A histidine on a loop of the gammaproteobacterial UPF0102 protein KT71_10337 marks the site studied here, which also takes in a neighbouring helix and strand. The binder was a nanobody, with residues numbered sequentially rather than by an antibody scheme. All structures and binding effects described here were computed, and none was measured.

Target sequence: MVSGDDFEARSAALLKSYGLRILDTQYRCKAGEIDIIACDEHHLLFVEVRARRHRSHGGAAASVNRAKQCRIARCAAYFLNRHPQWCHLPCRFDVIAWEPGCAGQSFEARWIQAAFIT

Starting nanobody: QLQLVESGGGLVQPGGSLRLSCEASGSISGILATAWYRQAPGKQRELVAWISSGGKTGYADSVKGRFTISRDNAKNTVYLQMNSLRPEDTAIYYCAAKQWYGGGNEFHWGKGTPVTVSS

Modelled complex:
């Protein structure tokens, strides 16, 4: 029951609770995949969702390796080419990391805004 | 590097018209869209209009029917024709462009051109 799909749905709900509009989830193109695409008045967000069974040190949960960053960026370019209505917004690449809470088995979200730059 | 220079702002009476220009120079490859934003004193900067590289356009509801965005590729210039101006249109108008090339993603702002609509 702990799968990427569960945390992707929970991440979308979290983003909505902060007022963002979800544009797409599990967006696939030939260049890669983006877990969540969302926006507000100020940014178009490309969000990577990660889950770990153990708590991470400091910033390690936010890390997305360079190869993955490049695939996400190429997929984002593909999305923008097909959806010109969003091309006027600055883009941001975020990570939502899910880890077990200190007290038990429940997972807690850590939303890392601008986690990487392409 | 991409540079954006706005011009055409000024003082105009209600009901008047102005044409703003945004000239792009420098590294102009990979522009996906150019947009006009505006910021009135004490308010947040807001989108006014956009034009994509493919020629699609969009407008804020507050300006639909009064403002028209267009592009002259030979001059690397995007225009905002503003008709039926109202005091509420008073703001600094900024040109912005999204550029995506060479593995990079950049968003560029001009310095702005002031527009005042008053009697």
């Amino acid at each position: 029951m702990v799968s990427g799909d569960d945390f992707e749905a929970r991440s979308a709900a979290l983003l909505k609770s902060y007022g963002l509009r979800i544009l797409d989830t599990q967006y696939r193109c030939k260049a890669g995949e983006i877990d969540i695409i969302a926006c507000d008045e100020h940014h178009l967000l490309f969000v990577e969702v990660r889950a770990r069974r153990h708590r991470s040190h400091g910033g390690a949960a936010a890390s997305v390796n360079r190869a993955k960053q490049c695939r996400i960026a190429r997929c984002a370019a593909y999305f923008l080419n097909r959806h010109p209505q969003w091309c006027h917004l600055p883009c941001r690449f975020d990570v939502i990391a899910w880890e077990p809470g200190c007290a038990g088995q429940s997972f807690e979200a850590r939303w890392i805004q601008a986690a990487f730059i392409t | 590097q991409l540079q954006l220079v706005e011009s055409g702002g000024g003082l105009v009476q209600p009901g008047g018209s102005l044409r703003l220009s945004c000239e792009a120079s420098g590294s102009i490859s990979g522009i996906l869209a150019t947009a006009w934003y505006r910021q009135a004193p004490g308010k947040q900067r807001e989108l006014v209009a956009w034009i994509s590289s493919g020629g699609k356009t969009g407008y804020a509801d507050s300006v639909k029917g009064r403002f028209t965005i267009s592009r002259d590729n030979a001059k690397n210039t995007v225009y905002l024709q503003m008709n039926s101006l109202r005091p509420e249109d008073t703001a600094i108008y900024y040109c912005a462009a999204k550029q995506w090339y060479g593995g990079g993603n950049e968003f560029h702002w001009g310095k702005g051109t002031p527009v005042t609509v008053s009697s």

In the starting model, binder residues L47, W50 and F107 surrounded that histidine, target H88, while binder Y37 hydrogen-bonded to its backbone. Binder L32 and W100 reached the target helix. Each round mutated the template, the best nanobody so far, and was judged against it.

## Round 1: N105W

N105W ranked far lower than the template. The asparagine, in CDR3, had only grazed target C91, F93 and T118, and the mutant could not be placed reliably on the target. Although this patch is largely nonpolar, a rigid indole ring was probably too large for it.

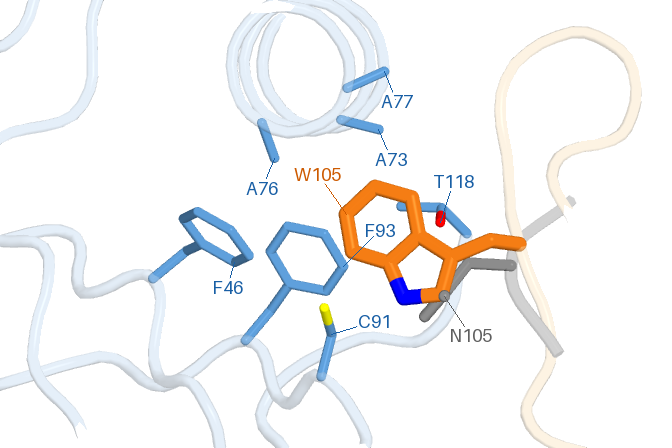
N105W near target C91, F93 and T118, with the old side chain in gray, the new in orange and target residues in blue. In every panel, a dashed line is a polar contact in that particular model; the discussion ignores those that don't recur across predictions.

## Round 2: W50T + G104V

W50T + G104V underperformed badly in silico. W50, in CDR2, had lain against target P84, Q85 and H88, while G104, in CDR3, just brushed target T118. No dependable complex emerged. Threonine offers much less surface than tryptophan, and valine restricts a backbone that glycine leaves flexible, so either mutation could have been responsible.

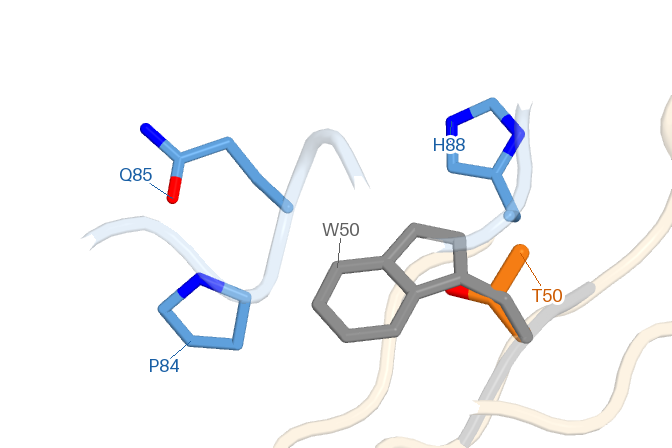
W50T, overlaid on the template's pose, beside target P84, Q85 and H88.

## Round 3: W50H + W100F

W50H + W100F was predicted to weaken binding greatly. W50 had covered the target loop, and W100, in CDR3, had rested on target helix residues A73, A76, A77 and L80. Both replacements were aromatic but smaller, and the binding mode became uncertain. Aromatic character alone seemed insufficient at one or both positions.

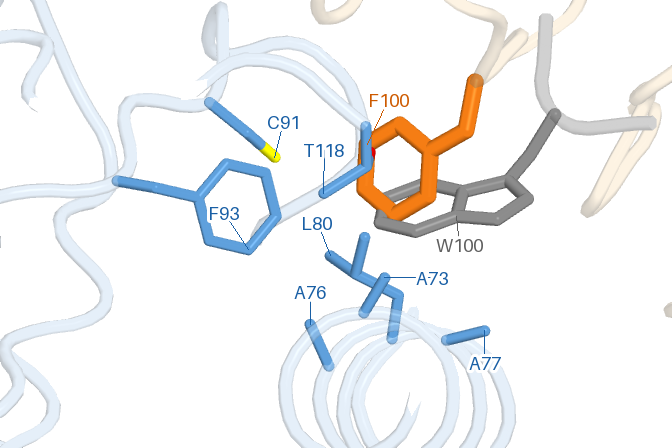
W100F with target A73, A76, A77 and L80.

## Round 4: W50K

On its own, W50K ranked far below the template. It gave no trustworthy model of the complex, but it isolated position 50. A flexible, charged lysine presumably could not replace the broad ring that had met target P84, Q85 and H88, since proline and histidine both pack well against aromatic faces.

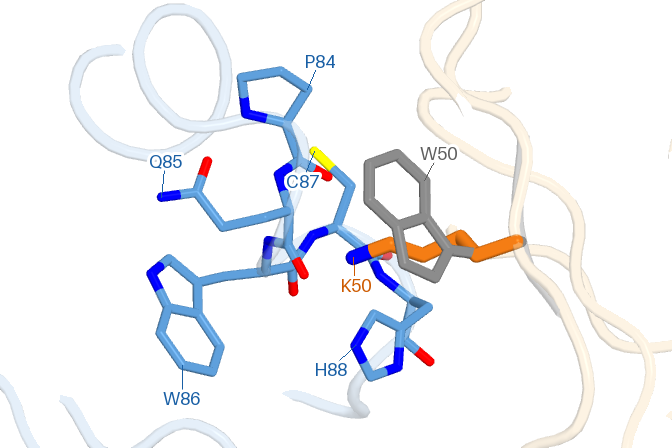
W50K, superimposed on the template's pose, along the target loop from P84 to H88.

## Round 5: K98I

K98I underperformed the template in silico. This CDR3 lysine had contacted target C87 and donated a hydrogen bond to the backbone of target L89. An isoleucine side chain cannot make that bond, and it branches close to its own backbone, which may have made it an awkward fit. No reliable structure was available to separate these explanations.

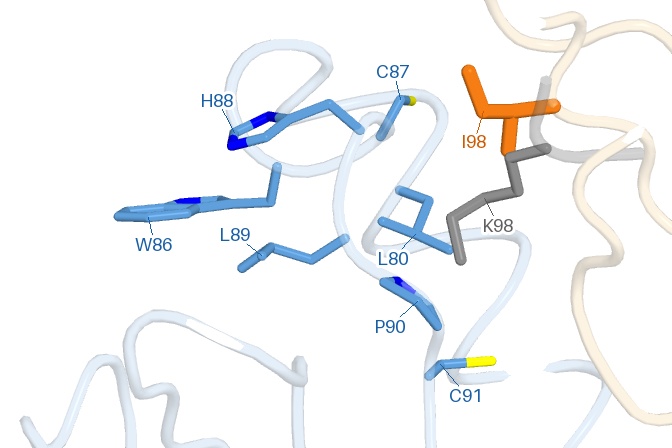
K98I among target L80, C87, L89 and C91.

## Round 6: A33H

A large loss of binding was predicted for A33H. The alanine's methyl group, in CDR1, had sat directly against target C87. The mutant had no well-defined placement, plausibly because an imidazole ring needed more room than this close approach allowed.

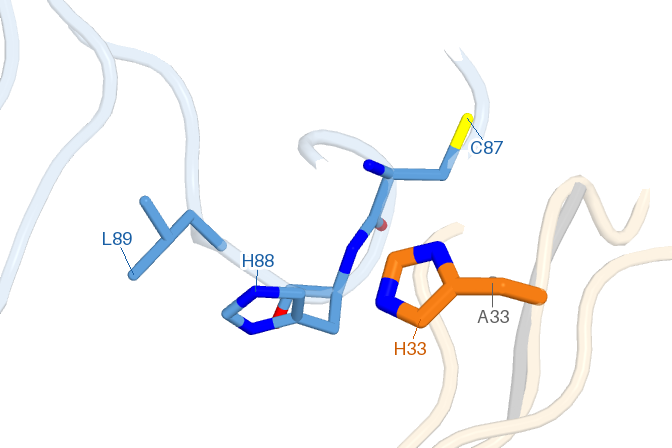
A33H, laid over the template's pose, next to target C87, H88 and L89.

## Round 7: K56S + F107H

The pair K56S + F107H ranked lower. K56, in CDR2, had leaned on target P84, and F107, in CDR3, on target H88, L89 and P90. Serine is shorter than lysine and histidine more polar than phenylalanine, so both may have reduced nonpolar packing. The complex was too uncertain to show which mattered.

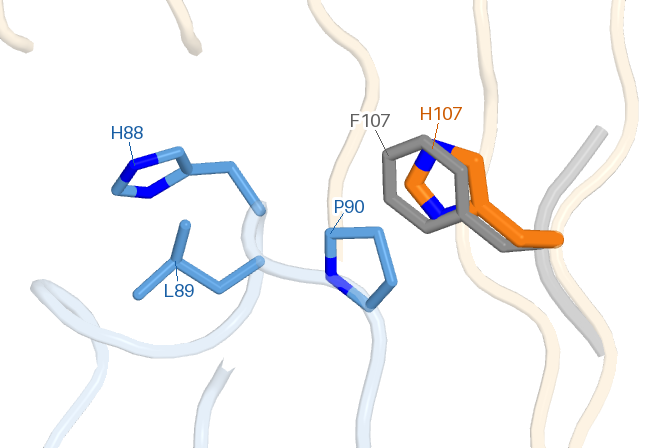
F107H facing target H88, L89 and P90.

## Round 8: W100L

W100L was predicted to weaken binding. Leucine kept the position hydrophobic, yet the nanobody no longer docked convincingly. Target A73, A76 and A77 have minimal side chains, and a wide indole probably covered this shallow helix face better than leucine could.

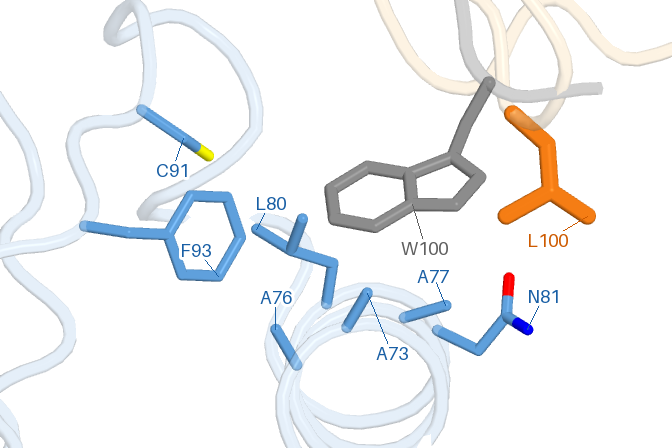
W100L beside target A73, A76, A77 and L80.

## Round 9: W50M

With W50M, the design ranked far lower. The tryptophan's packing on target P84, Q85 and H88 gave way to no credible arrangement. Because uncharged methionine fared poorly just as lysine had, loss of the large flat ring was a likelier common cause than charge. The starting nanobody remained the template.

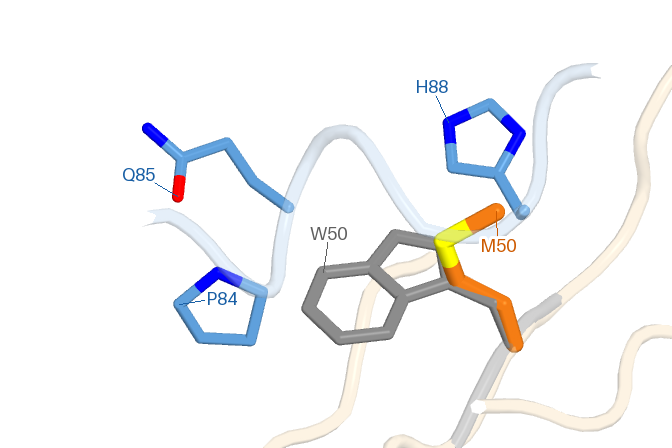
W50M, placed in the template's pose, with target P84, Q85 and H88.

## Round 10: N105L

N105L outperformed the template in silico and was carried forward. Where asparagine had made only glancing contact, leucine packed against target A76 and L80, and its backbone hydrogen-bonded to target T118. Binder W100 meanwhile exchanged its contact with target L80 for one with R74. Read alongside N105W, this suggested a hydrophobic recess with room for a medium-sized side chain.

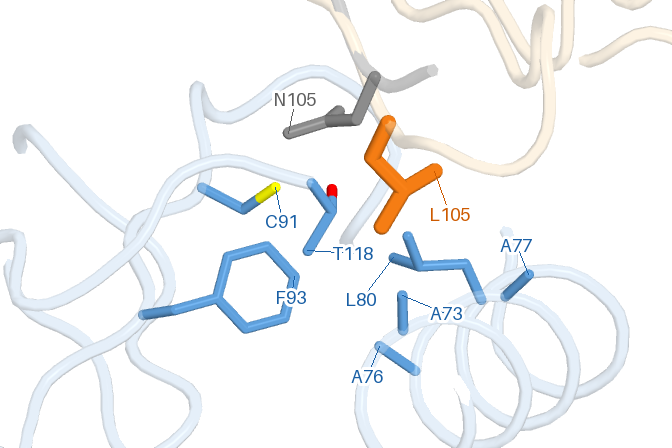
N105L amid target A76, L80, C91, F93 and T118.

## Round 11: K98N

K98N was predicted to strengthen binding, and it joined N105L in the template. Lysine had packed on target C87 and bonded to the backbone of L89, whereas asparagine hydrogen-bonded to the backbones of both. Binder L32 also picked up contact with target C87. A short, neutral amide may have satisfied the loop backbone without the cost of partly burying a charge.

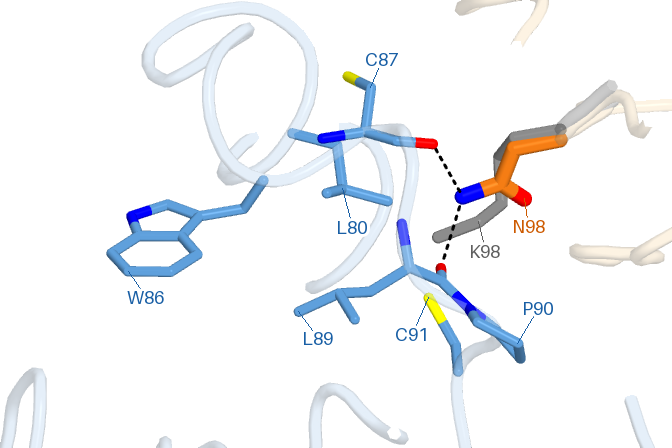
K98N alongside target L80, C87, L89 and C91.

## Round 12: A33G

A33G ranked higher and was retained. Glycine scarcely reached target C87, on which alanine had packed, and binder L32 lost its contact there as well. In return, binder A35 met target H88, binder W50 met target C87, and binder L105 met target A77. Removing a methyl group apparently let the surrounding surfaces settle closer together.

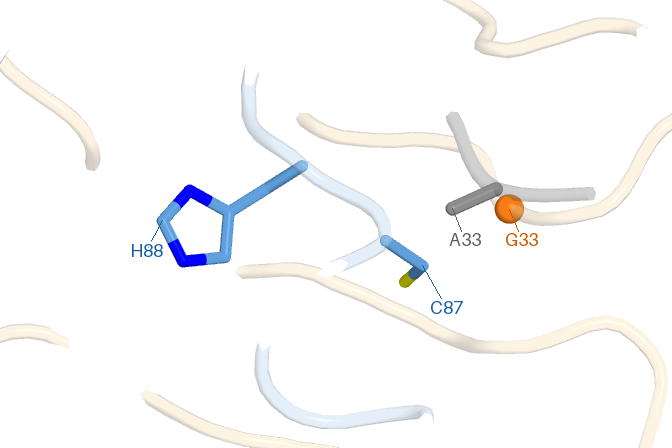
A33G opposite target C87 and H88.

## Round 13: G33M

G33M underperformed by a wide margin in silico. A long side chain now stood where glycine had skimmed target C87, and the complex could not be modelled with confidence. As with histidine at this position, crowding against the target loop was the likely cause.

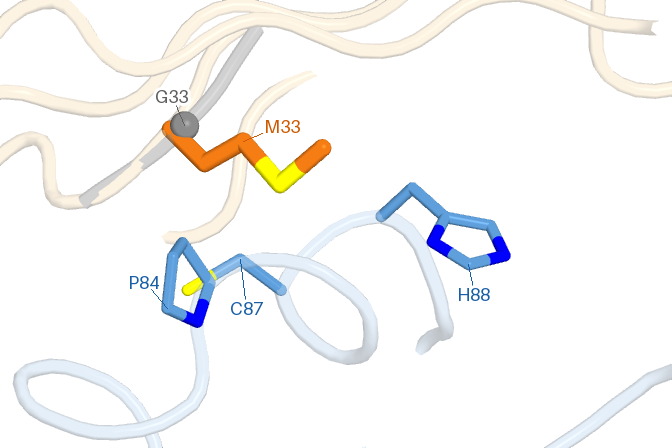
G33M near target P84, C87 and H88.

## Round 14: G33K + L105I

Much weaker binding was predicted for G33K + L105I. In the template, G33 lay close to target C87, and L105 touched target A76, A77, L80 and C91. The mutant's contacts could not be established. The lysine fitted the pattern of poorly tolerated bulk at position 33, so the round said little about isoleucine at 105.

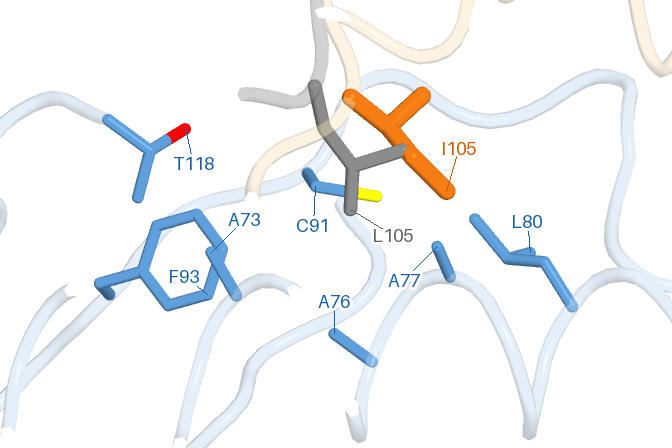
L105I, overlaid on the template's pose, among target A76, A77, L80 and C91.

## Round 15: L32F + N98L

L32F + N98L ranked higher, and both mutations entered the template. In CDR1, L32 had contacted only target L80, whereas phenylalanine spanned A77, L80 and N81. Leucine at 98 traded the hydrogen bonds to the loop for packing on target L80, C87 and C91. Binder L105 gained target F93 while losing A76 and A77.

A more continuous hydrophobic core may have outweighed the lost bonds, though neither mutation could be credited alone. Leucine branches farther from the backbone than isoleucine, which might explain the contrast with K98I, but the surrounding residues had also changed.

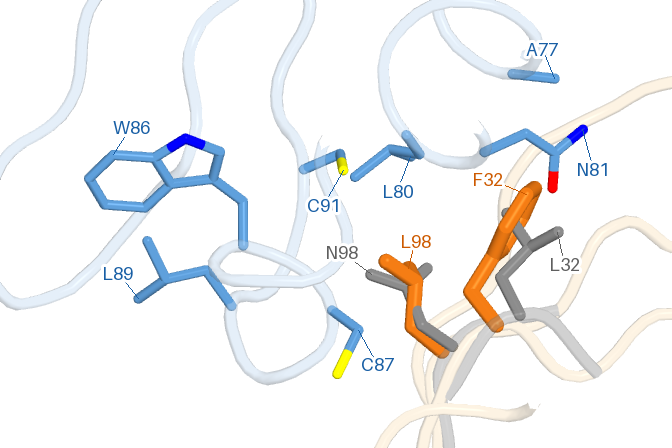
L32F + N98L with target A77, L80, N81, C87 and C91.

## Round 16: F107S

F107S was predicted to weaken binding. Phenylalanine had stretched across target H88, L89 and P90, but serine reached only P90. The small polar side chain presumably left too much of the loop uncovered.

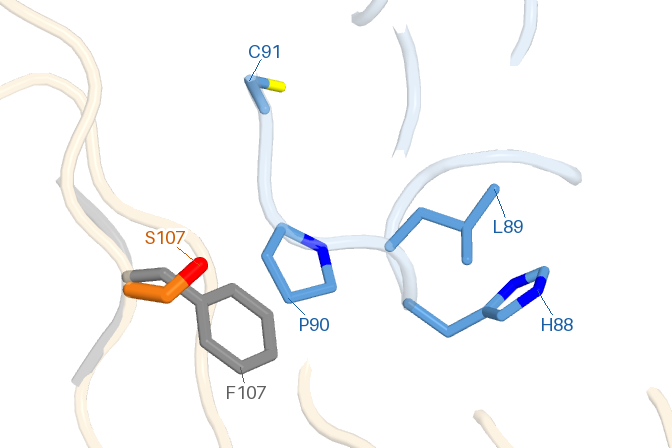
F107S beside target H88, L89 and P90.

## Round 17: F32A

The F32A variant ranked far lower. It lacked the ring that had lain on target A77, L80 and N81, and its position on the target was unresolved. Position 32 thus appeared to need bulk to reach the helix, unlike its neighbour at 33.

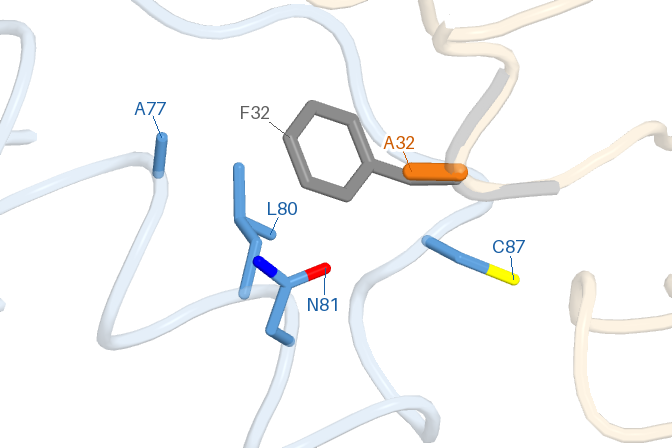
F32A, superimposed on the template's pose, near target A77, L80 and N81.

## Round 18: W50Y + F107V

In silico, W50Y + F107V strongly underperformed. W50 had covered target P84, Q85, C87 and H88, and F107 had continued along H88, L89 and P90. With both side chains made smaller, no convincing complex remained. Earlier single mutations had shown each position to be sensitive, so either or both could have contributed.

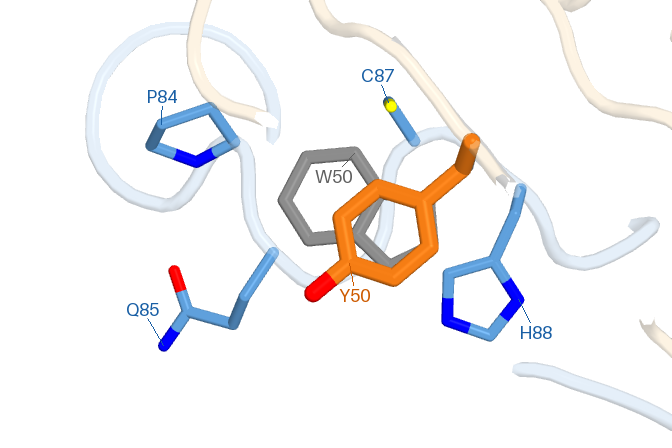
W50Y, laid over the template's pose, with target P84, Q85, C87 and H88.

## What the predictions favor

The best design was the template established in round 15. It carried L32F + A33G + K98L + N105L, ranked far higher than the starting nanobody and had a confidently modelled interface.

Final nanobody: QLQLVESGGGLVQPGGSLRLSCEASGSISGIFGTAWYRQAPGKQRELVAWISSGGKTGYADSVKGRFTISRDNAKNTVYLQMNSLRPEDTAIYYCAALQWYGGGLEFHWGKGTPVTVSS

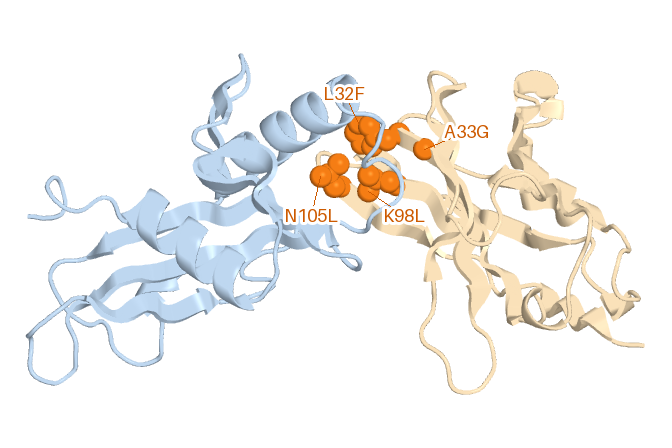
The final complex, with the target in pale blue, the binder in pale orange and side chains that differ from the start as orange spheres.

Along the target loop from P84 to P90, the predictions favor large aromatic side chains, with tryptophan at binder position 50 and phenylalanine at 107. These enclose target H88 together with binder A35, L47 and the hydrogen-bonding Y37, none of which was varied. On the target helix, they favor phenylalanine at binder position 32 and tryptophan at 100.

Between these regions, target L80, C87, C91 and F93 form a nonpolar patch that suits leucines at binder positions 98 and 105. Asparagine at 98 offered an alternative, bonding to the loop backbone, when position 32 was leucine. Binder position 33, opposite target C87, is best kept as glycine. The predictions argue against adding bulk at 33, placing tryptophan at 105 or isoleucine at 98, and replacing the rings at 32, 50, 100 or 107 with smaller, nonaromatic side chains.